The starting design is an antibody Fv, made of a VH and a VL domain, paired with a cupin type-2 domain-containing protein from Mycoplasmopsis bovigenitalium. How it sits on this target is unresolved, since the modelling gives it no reliable placement. All structures and binding outcomes described here come from computation, not from measurement.

Target sequence: MKSNINIECNFIELLQTLNINNGEEYTHKIIDSGKNRVEIIYSKNASTNWLEENNIELAFLIKGEAKILDSNNKIYNLKQGDCLRINSNQRHKVLNTSTDAIWIAIHLEENND

Starting design: VH: EVQLVESGGGLVQPGGSLRLSCAASGFTSSDVYIHWVRQAPGKGLEWLGEIRLKSGRSDYADSVKGRFTISADTSKNTAYLQMNSLRAEDTAVYYCARDKGKKTKLHLEYWGQGTLVTVSS VL: DIQMTQSPSSLSASVGDRVTITCRASQDIVNMLAWYQQKPGKAPKLLIYSASSLQSGVPSRFSGSGSGTDFTLTISSLQPEDFATYYCQQGLGETNTFGQGTKVEIK

Computed backbone of the complex, before any changes:
């Protein structure tokens, strides 16, 4: 039986190789299995249009700062160490990130039983 | 190569209806926004609304809410603008434009050439 | 809706001039602002997104600055191909309002 243990990446070393344009982000996928995803996201003064997914997202802000807007015009000011839970089909957008923002985003299929 | 092509413009009487199409090609991602923007002769740009192709969810400018409906057929990468109760002030060139949605905000990099709608008796 | 007011409505300038166009939002829009160039009979062309990010293929003489409510587009040395109408657009919330435009003409 072959080993299924692997080093997926080194997040610090990967960051050192990235050249992210101002206002953009880079996504490194670790798991991409339909509705179940684990991603590392590097954001540089970034923003998004409205996002909405049919899954639960836990967005961990590992470094930096960010502002998130929801569909009720509420602003969530995130700082390093915060984890934002976004339930399925909740519209949100990233208004702004610091230049050094690092996220871990975990998307989980919602169980409606 | 990304391309957007509007179609369906023409002459219509006040109170009439018209459906515009925006056919998108040359990209593989289905998670984009298609925006509708119009420009009356000699006037500035007016944003009308947007639709996320992946979900079909749309948003509208207050000026057209209730009269215009945006829809999509994701199997054809096509967005539609249904315009009802048309008025003379709806006379304009109608553009569609693409926003990538997830990577950049308000990044209308790709535009169609526009289709003219004339509302006149 | 968020109103976007551009200044000036029009201006005359010579090749080589530094041109500054401003855009004011009726409320704080953070950096959710884009700038477009439009020539007669053509679709708009994106110049700047996220207030200050230069779109690929746009000459470096174009720059954007500002955040919150006050934003500026600068052309450091006007070229013959830069005579056009310029629009800002905000993207906060659910609507994406354009400014009324600024026409840049040959002096």
């Amino acid at each position: 039986m072959k080993s299924n243990i692997n080093i997926e990446c080194n997040f610090i070393e990967l960051l050192q190789t990235l050249n992210i344009n101002n206002g953009e982000e880079y996504t490194h996928k670790i798991i991409d299995s339909g509705k179940n995803r684990v991603e590392i996201i590097y954001s540089k003064n970034a923003s998004t249009n409205w996002l909405e997914e049919n899954n639960i997202e836990l967005a961990f802000l590992i470094k930096g700062e960010a502002k998130i807007l929801d569909s009720n015009n509420k602003i969530y000011n995130l700082k390093q160490g915060d984890c934002l839970r976004i339930n399925s089909n909740q519209r949100h957008k990233v208004l702004n990130t610091s230049t050094d923002a690092i996220w871990i985003a975990i998307h989980l299929e919602e169980n409606n039983d | 190569e990304v391309q957007l092509v509007e179609s369906g413009g023409g002459l219509v009487q006040p109170g009439g209806s018209l459906r515009l199409s925006c056919a998108a090609s040359g990209f593989t991602s289905s998670d984009v926004y298609i925006h509708w923007v119009r420009q009356a002769p000699g006037k500035g740009l007016e944003w009308l609304g947007e639709i996320r192709l992946k979900s079909g969810r749309s948003d509208y400018a207050d000026s057209v809410k209730g009269r215009f409906t945006i829809s999509a057929d994701t199997s054809k990468n096509t967005a539609y603008l249904q315009m009802n109760s048309l008025r003379a002030e709806d006379t304009a060139v109608y553009y569609c434009a693409r926003d990538k949605g997830k990577k950049t905000k308000l990044h209308l990099e790709y535009w169609g050439q526009g289709t003219l709608v004339t509302v006149s008796s | 809706d968020i109103q976007m007011t551009q200044s000036p409505s029009s201006l005359s300038a010579s090749v080589g001039d530094r041109v500054t166009i401003t855009c004011r939002a009726s409320q704080d829009i953070v950096n959710m602002l884009a700038w477009y160039q439009q020539k007669p009979g053509k679709a708009p062309k994106l110049l700047i997104y996220s207030a200050s990010s230069l779109q690929s293929g746009v000459p470096s003489r174009f720059s954007g600055s500002g955040s919150g409510t006050d934003f500026t587009l600068t052309i450091s040395s006007l070229q013959p191909e830069d005579f056009a109408t310029y629009y800002c657009q905000q993207g906060l919330g659910e609507t994406n309002t354009f400014g009324q435009g600024t026409k840049v003409e040959i002096k």

Residues are numbered sequentially along each chain, not by an antibody numbering scheme. Each variant is built on and compared with the incumbent, the best design up to that point.

With R to D at VH position 57 and N to W at VL position 31 in place, the binder is predicted to underperform the incumbent. One substitution reverses a charge in CDR-H2, and the other puts a bulky aromatic ring into CDR-L1. Neither design has a trustworthy pose, so contacts cannot explain the loss, and both substitutions are dropped.

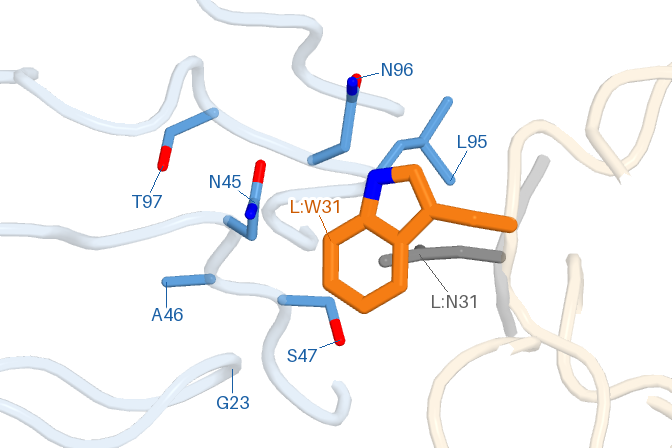
N to W at VL position 31 near target S47, L95 and N96, with the old side chain in gray, the new one in orange and target residues in blue. Throughout, dashed lines are the polar contacts of just the one model drawn; the text goes by what most predictions agree on, which may be fewer bonds.

Y to Q at VH position 33 renders the binder less potent at binding the target in the model. A flexible amide replaces an aromatic ring in CDR-H1, but the placement remains too uncertain to say what contact, if any, is lost. The tyrosine stays.

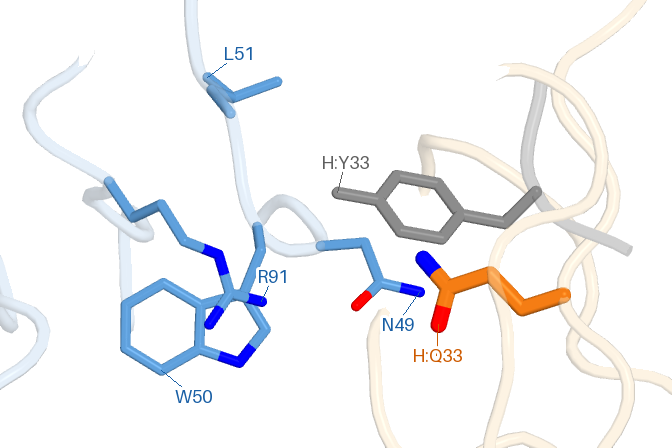
Y to Q at VH position 33, with target N49, W50, L51 and R91.

Relative to the incumbent, R to K at VH position 52 together with G to W at VL position 93 weakens the computed association. The CDR-H2 substitution conserves charge, whereas the CDR-L3 substitution exchanges the smallest residue for the largest. With the pose still unsettled, neither can be singled out, and neither is kept.

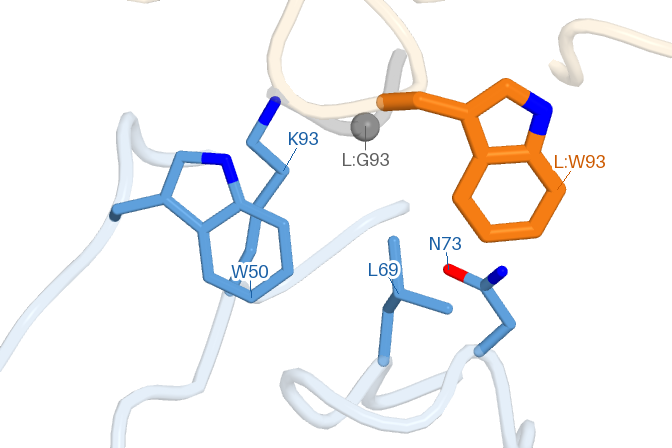
G to W at VL position 93, with target W50, L69, N73 and K93.

The next variant tests L to Y at VL position 92, which helps predicted binding. A defined pose now emerges, in which this CDR-L3 tyrosine rests against target L69 and L95 while its backbone hydrogen-bonds to target K93. All three lie in strands, and the two leucines offer a nonpolar surface that plausibly suits a broad ring. This variant becomes the incumbent.

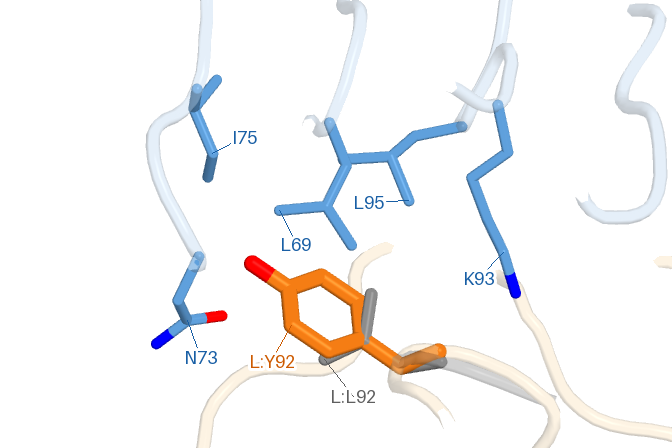
L to Y at VL position 92, with target L69, I75, K93 and L95.

Once K to W at VH position 105 and E to L at VL position 94 are made, the binder is expected to grip the target more tightly than the incumbent does. In CDR-H3, the lysine lies against target G23, whereas the tryptophan spreads over the target loop at S47, T48 and N49; both make a main-chain hydrogen bond with S47. In CDR-L3, the leucine retains the glutamate's contact with target W50 but gives up its salt bridge to target R91. The backbone bond from VL G93 to target K93 also disappears. Added nonpolar burial may outweigh these polar losses, although the share of each substitution is unknown. Both are carried forward.

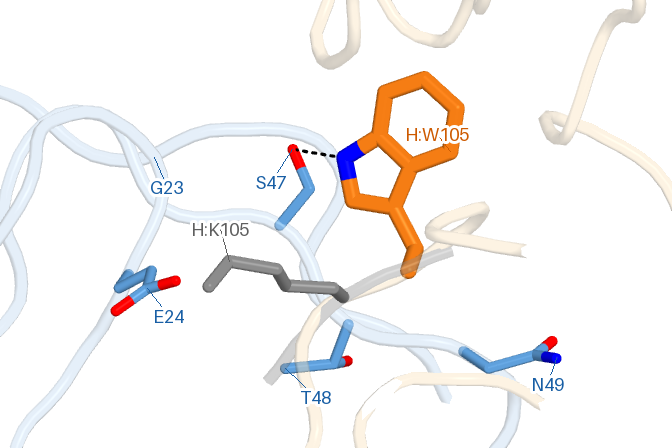
K to W at VH position 105, with target G23, S47, T48 and N49.

With R to H at VH position 52 and D to Y at VH position 59 in place, the binder roughly matches the incumbent in predicted binding. The arginine's hydrogen bond to the backbone of target E52 gives way to simple contact between histidine and that residue. The aspartate's salt bridge to target R91 is replaced by a tyrosine that leans on R91 and hydrogen-bonds to E52.

The pose also shifts. VH Y33 leaves target N49 and W50 and, along with VH S55, bonds to target E52, while VH E50 trades a hydrogen bond to target N49 for a salt bridge to target R91. The gains and losses appear to cancel, and the incumbent stands.

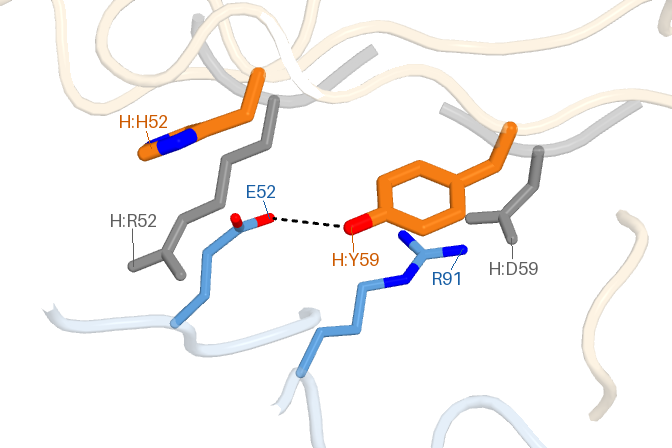
R to H at VH position 52 and D to Y at VH position 59, with target E52 and R91 and the old binder superimposed on the new pose.

Combining T to F at VH position 104 with Y to L at VL position 92 renders the binder less potent in the prediction. The CDR-H3 threonine only grazes target G23, E24 and S47, and the phenylalanine likewise skims G23, S47 and T48, so its ring finds little to bury against. The leucine keeps the tyrosine's partners, but VH W105 loses its main-chain bond with target S47. This variant cannot separate the two effects, and it is discarded.

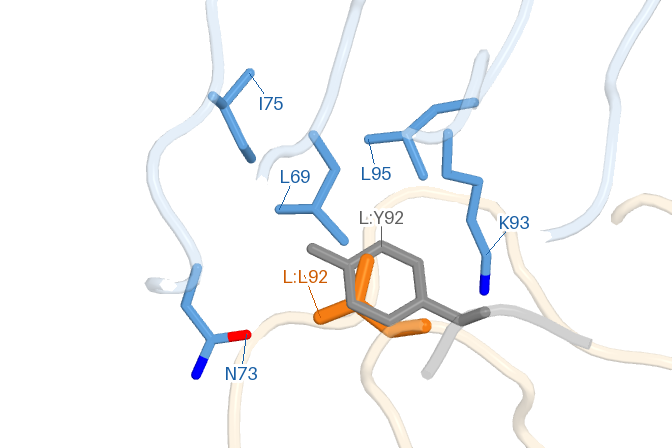
Y to L at VL position 92, with target L69, N73, I75, K93 and L95.

Relative to the incumbent, Y to L at VL position 92 on its own weakens the modelled association, so the phenylalanine is not needed to account for the preceding loss. The leucine still touches target L69 and L95 and keeps the backbone bond to target K93. The differences lie elsewhere: VH Y33 loses contact with target W50, VH W105 its bond with target S47, and VL Y49 its bond to the backbone of target N22. The larger ring may therefore help seat the whole Fv, and it is retained.

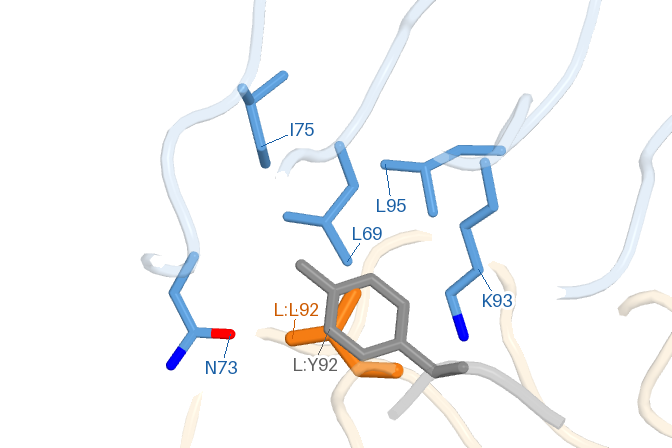
The lone substitution of Y to L at VL position 92, with target L69, I75, K93 and L95.

Binding is next evaluated for M to H at VL position 32 with G to N at VL position 91, a pair predicted to help. The CDR-L1 methionine merely rests on target K93 and L95. Histidine keeps the L95 contact and adds hydrogen bonds to K93 and the L95 backbone, as befits a ring that can both accept and donate them. The CDR-L3 asparagine preserves the glycine's backbone bond to target K93.

CDR-H3 also finds new partners, with VH D99 hydrogen-bonding to target N49, and VH K102 and K103 forming salt bridges with target E24 and E25, respectively. In exchange, VH K100 releases target E24, VH E50 releases target N49, and VH Y33 no longer lies against target W50. The histidine makes the more visible contribution, but the gain belongs to the pair, and both enter the incumbent.

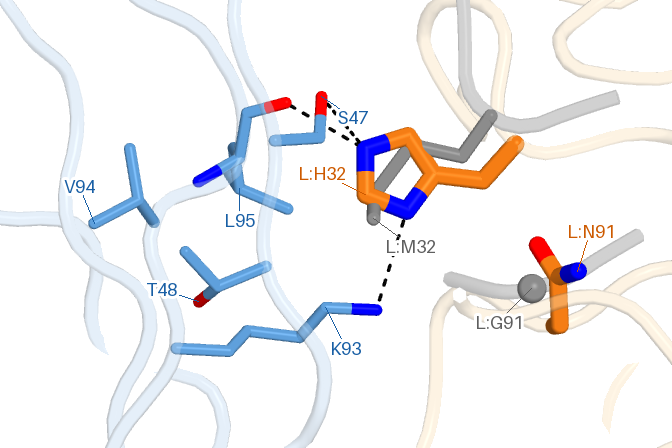
M to H at VL position 32 and G to N at VL position 91, with target K93, V94 and L95.

Once Y to W at VH position 33 is made, the binder is predicted to hold the target more loosely than the incumbent does. Tyrosine touches target N49 and hydrogen-bonds to the backbone of target W50, whereas tryptophan touches N49 and L51 and lacks that bond. Nearby, VH R57 loses target E52 and R91, and VH D99 loses target N49, although VH R52 and S55 form new bonds to E52 and VH E50 to N49. The larger ring seems to unsettle its neighbours, and it is not kept.

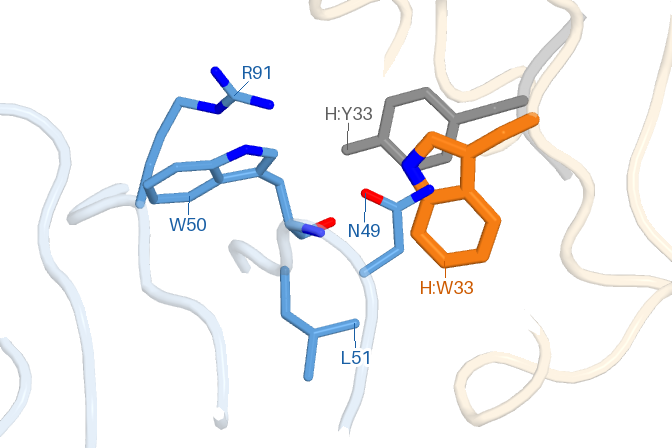
Y to W at VH position 33, with target N49, W50, L51 and R91.

With Y to F at both VH position 33 and VL position 92, the binder performs about as well as the incumbent in the model. VH F33 cannot hydrogen-bond to the target W50 backbone but lies against N49 and W50, and VL F92 reproduces the tyrosine's contacts. Neither hydroxyl appears essential, which suggests that tryptophan at VH position 33 suffers more from its shape than from the missing bond. The incumbent keeps both tyrosines.

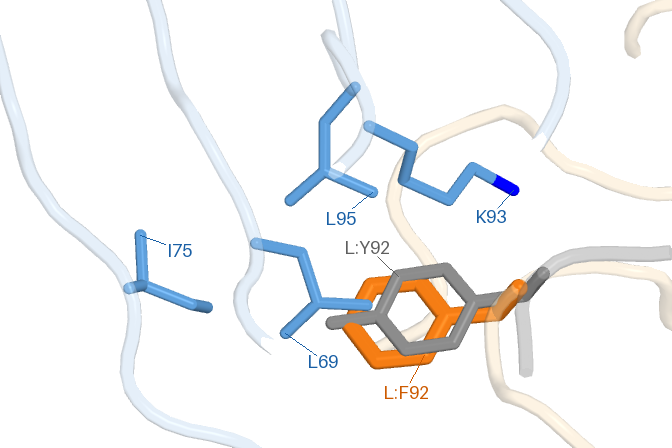
Y to F at VL position 92, with target L69, I75, K93 and L95.

H to D at VL position 32 lowers the binder's predicted potency. Aspartate forms a salt bridge with target K93 but loses both the contact with target L95 and the bond to its backbone. VH D99 and W105 also lose their bonds to target N49, and VL L94 leaves target S71, while VL S53 gains a bond to target N22. Complementing the lysine's charge apparently does not make up for a ring that engages both K93 and L95, so histidine stays.

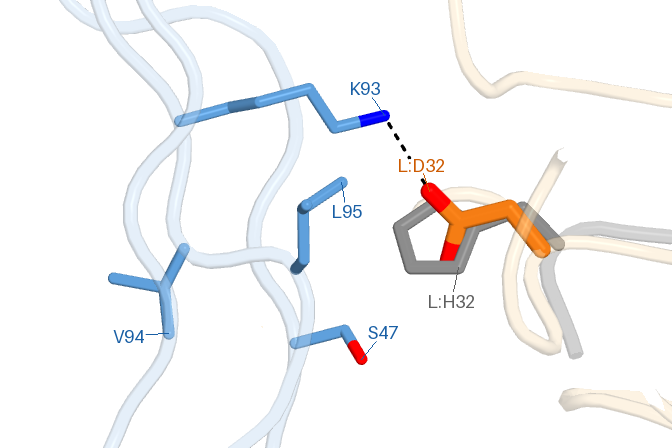
H to D at VL position 32, with target S47, K93, V94 and L95.

Relative to the incumbent, which now carries VL H32 and N91, Y to L at VL position 92 weakens the computed association. The leucine keeps the backbone bond to target K93 and the contact with target L95, but here it no longer reaches target L69. This supports the inference that an aromatic ring covers the patch better, and the tyrosine remains.

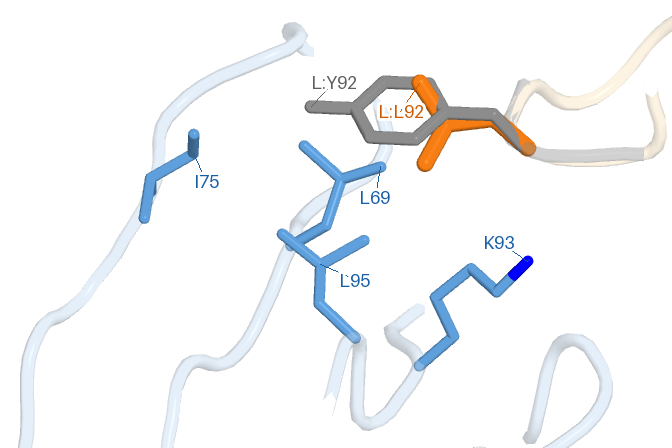
Y to L at VL position 92, drawn with target L69, I75, K93 and L95.

Another variant combines L to P at VH position 106 with G to I at VL position 93, and this hurts predicted binding severely. The CDR-H3 leucine lies along target S47, T48 and N49, of which proline reaches only N49. The glycine's backbone bond to target W50 is lost, and isoleucine only brushes W50 and N73. CDR-H3 also loses the VH K102 salt bridge to target E24, the VH K103 main-chain bond with target N49 and the VH T104 contact with target E25. Both substitutions restrict backbone freedom and may distort their loops, though their effects cannot be separated. Neither is kept.

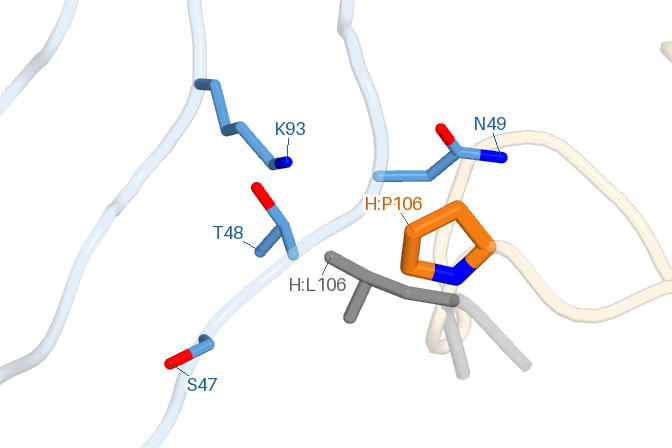
L to P at VH position 106, with target S47, T48, N49 and K93.

The best design overall carries K to W at VH position 105 and, in VL, M to H at position 32, G to N at 91, L to Y at 92 and E to L at 94. It is predicted to bind far better than the starting design, and its interface is modelled with confidence.

Final design: VH: EVQLVESGGGLVQPGGSLRLSCAASGFTSSDVYIHWVRQAPGKGLEWLGEIRLKSGRSDYADSVKGRFTISADTSKNTAYLQMNSLRAEDTAVYYCARDKGKKTWLHLEYWGQGTLVTVSS VL: DIQMTQSPSSLSASVGDRVTITCRASQDIVNHLAWYQQKPGKAPKLLIYSASSLQSGVPSRFSGSGSGTDFTLTISSLQPEDFATYYCQQNYGLTNTFGQGTKVEIK

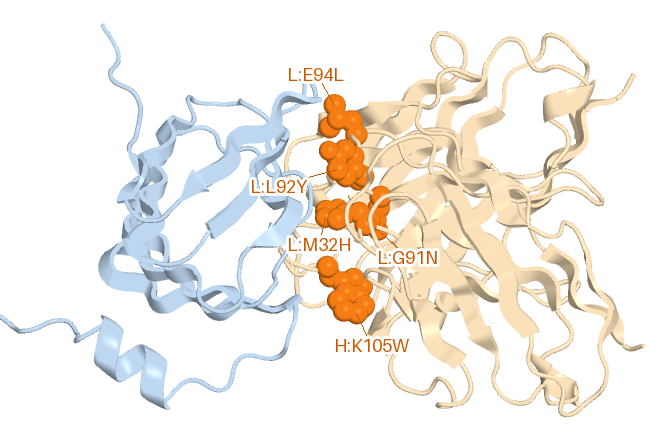
The whole final complex, with the target in pale blue, the binder in pale orange and the side chains that differ from the start as orange spheres.

On the target's strands, the predictions favor an aromatic ring at VL position 92 over L69 and L95, histidine at VL position 32 bonding to K93 and the L95 backbone, and CDR-L3 backbone bonds to K93. Beside the target loop from S47 to E52, they favor a tyrosine-sized ring at VH position 33. They also favor VH W105 with VL L94, tested only as a pair; in the final model the tryptophan bonds to target N49 through its backbone, and the leucine lies against target W50, S71 and R91. VH L106 and VL G93 are best left in place along the same loop.

Complementary charges complete the modelled interface, with VH K102 and K103 meeting target E24 and E25, VH R57 meeting target E52 and VH D59 meeting target R91, although none is shown individually to be required. The predictions disfavor leucine at VL position 92, aspartate at VL position 32, glutamine or tryptophan at VH position 33 and, most strongly, proline at VH position 106 combined with isoleucine at VL position 93.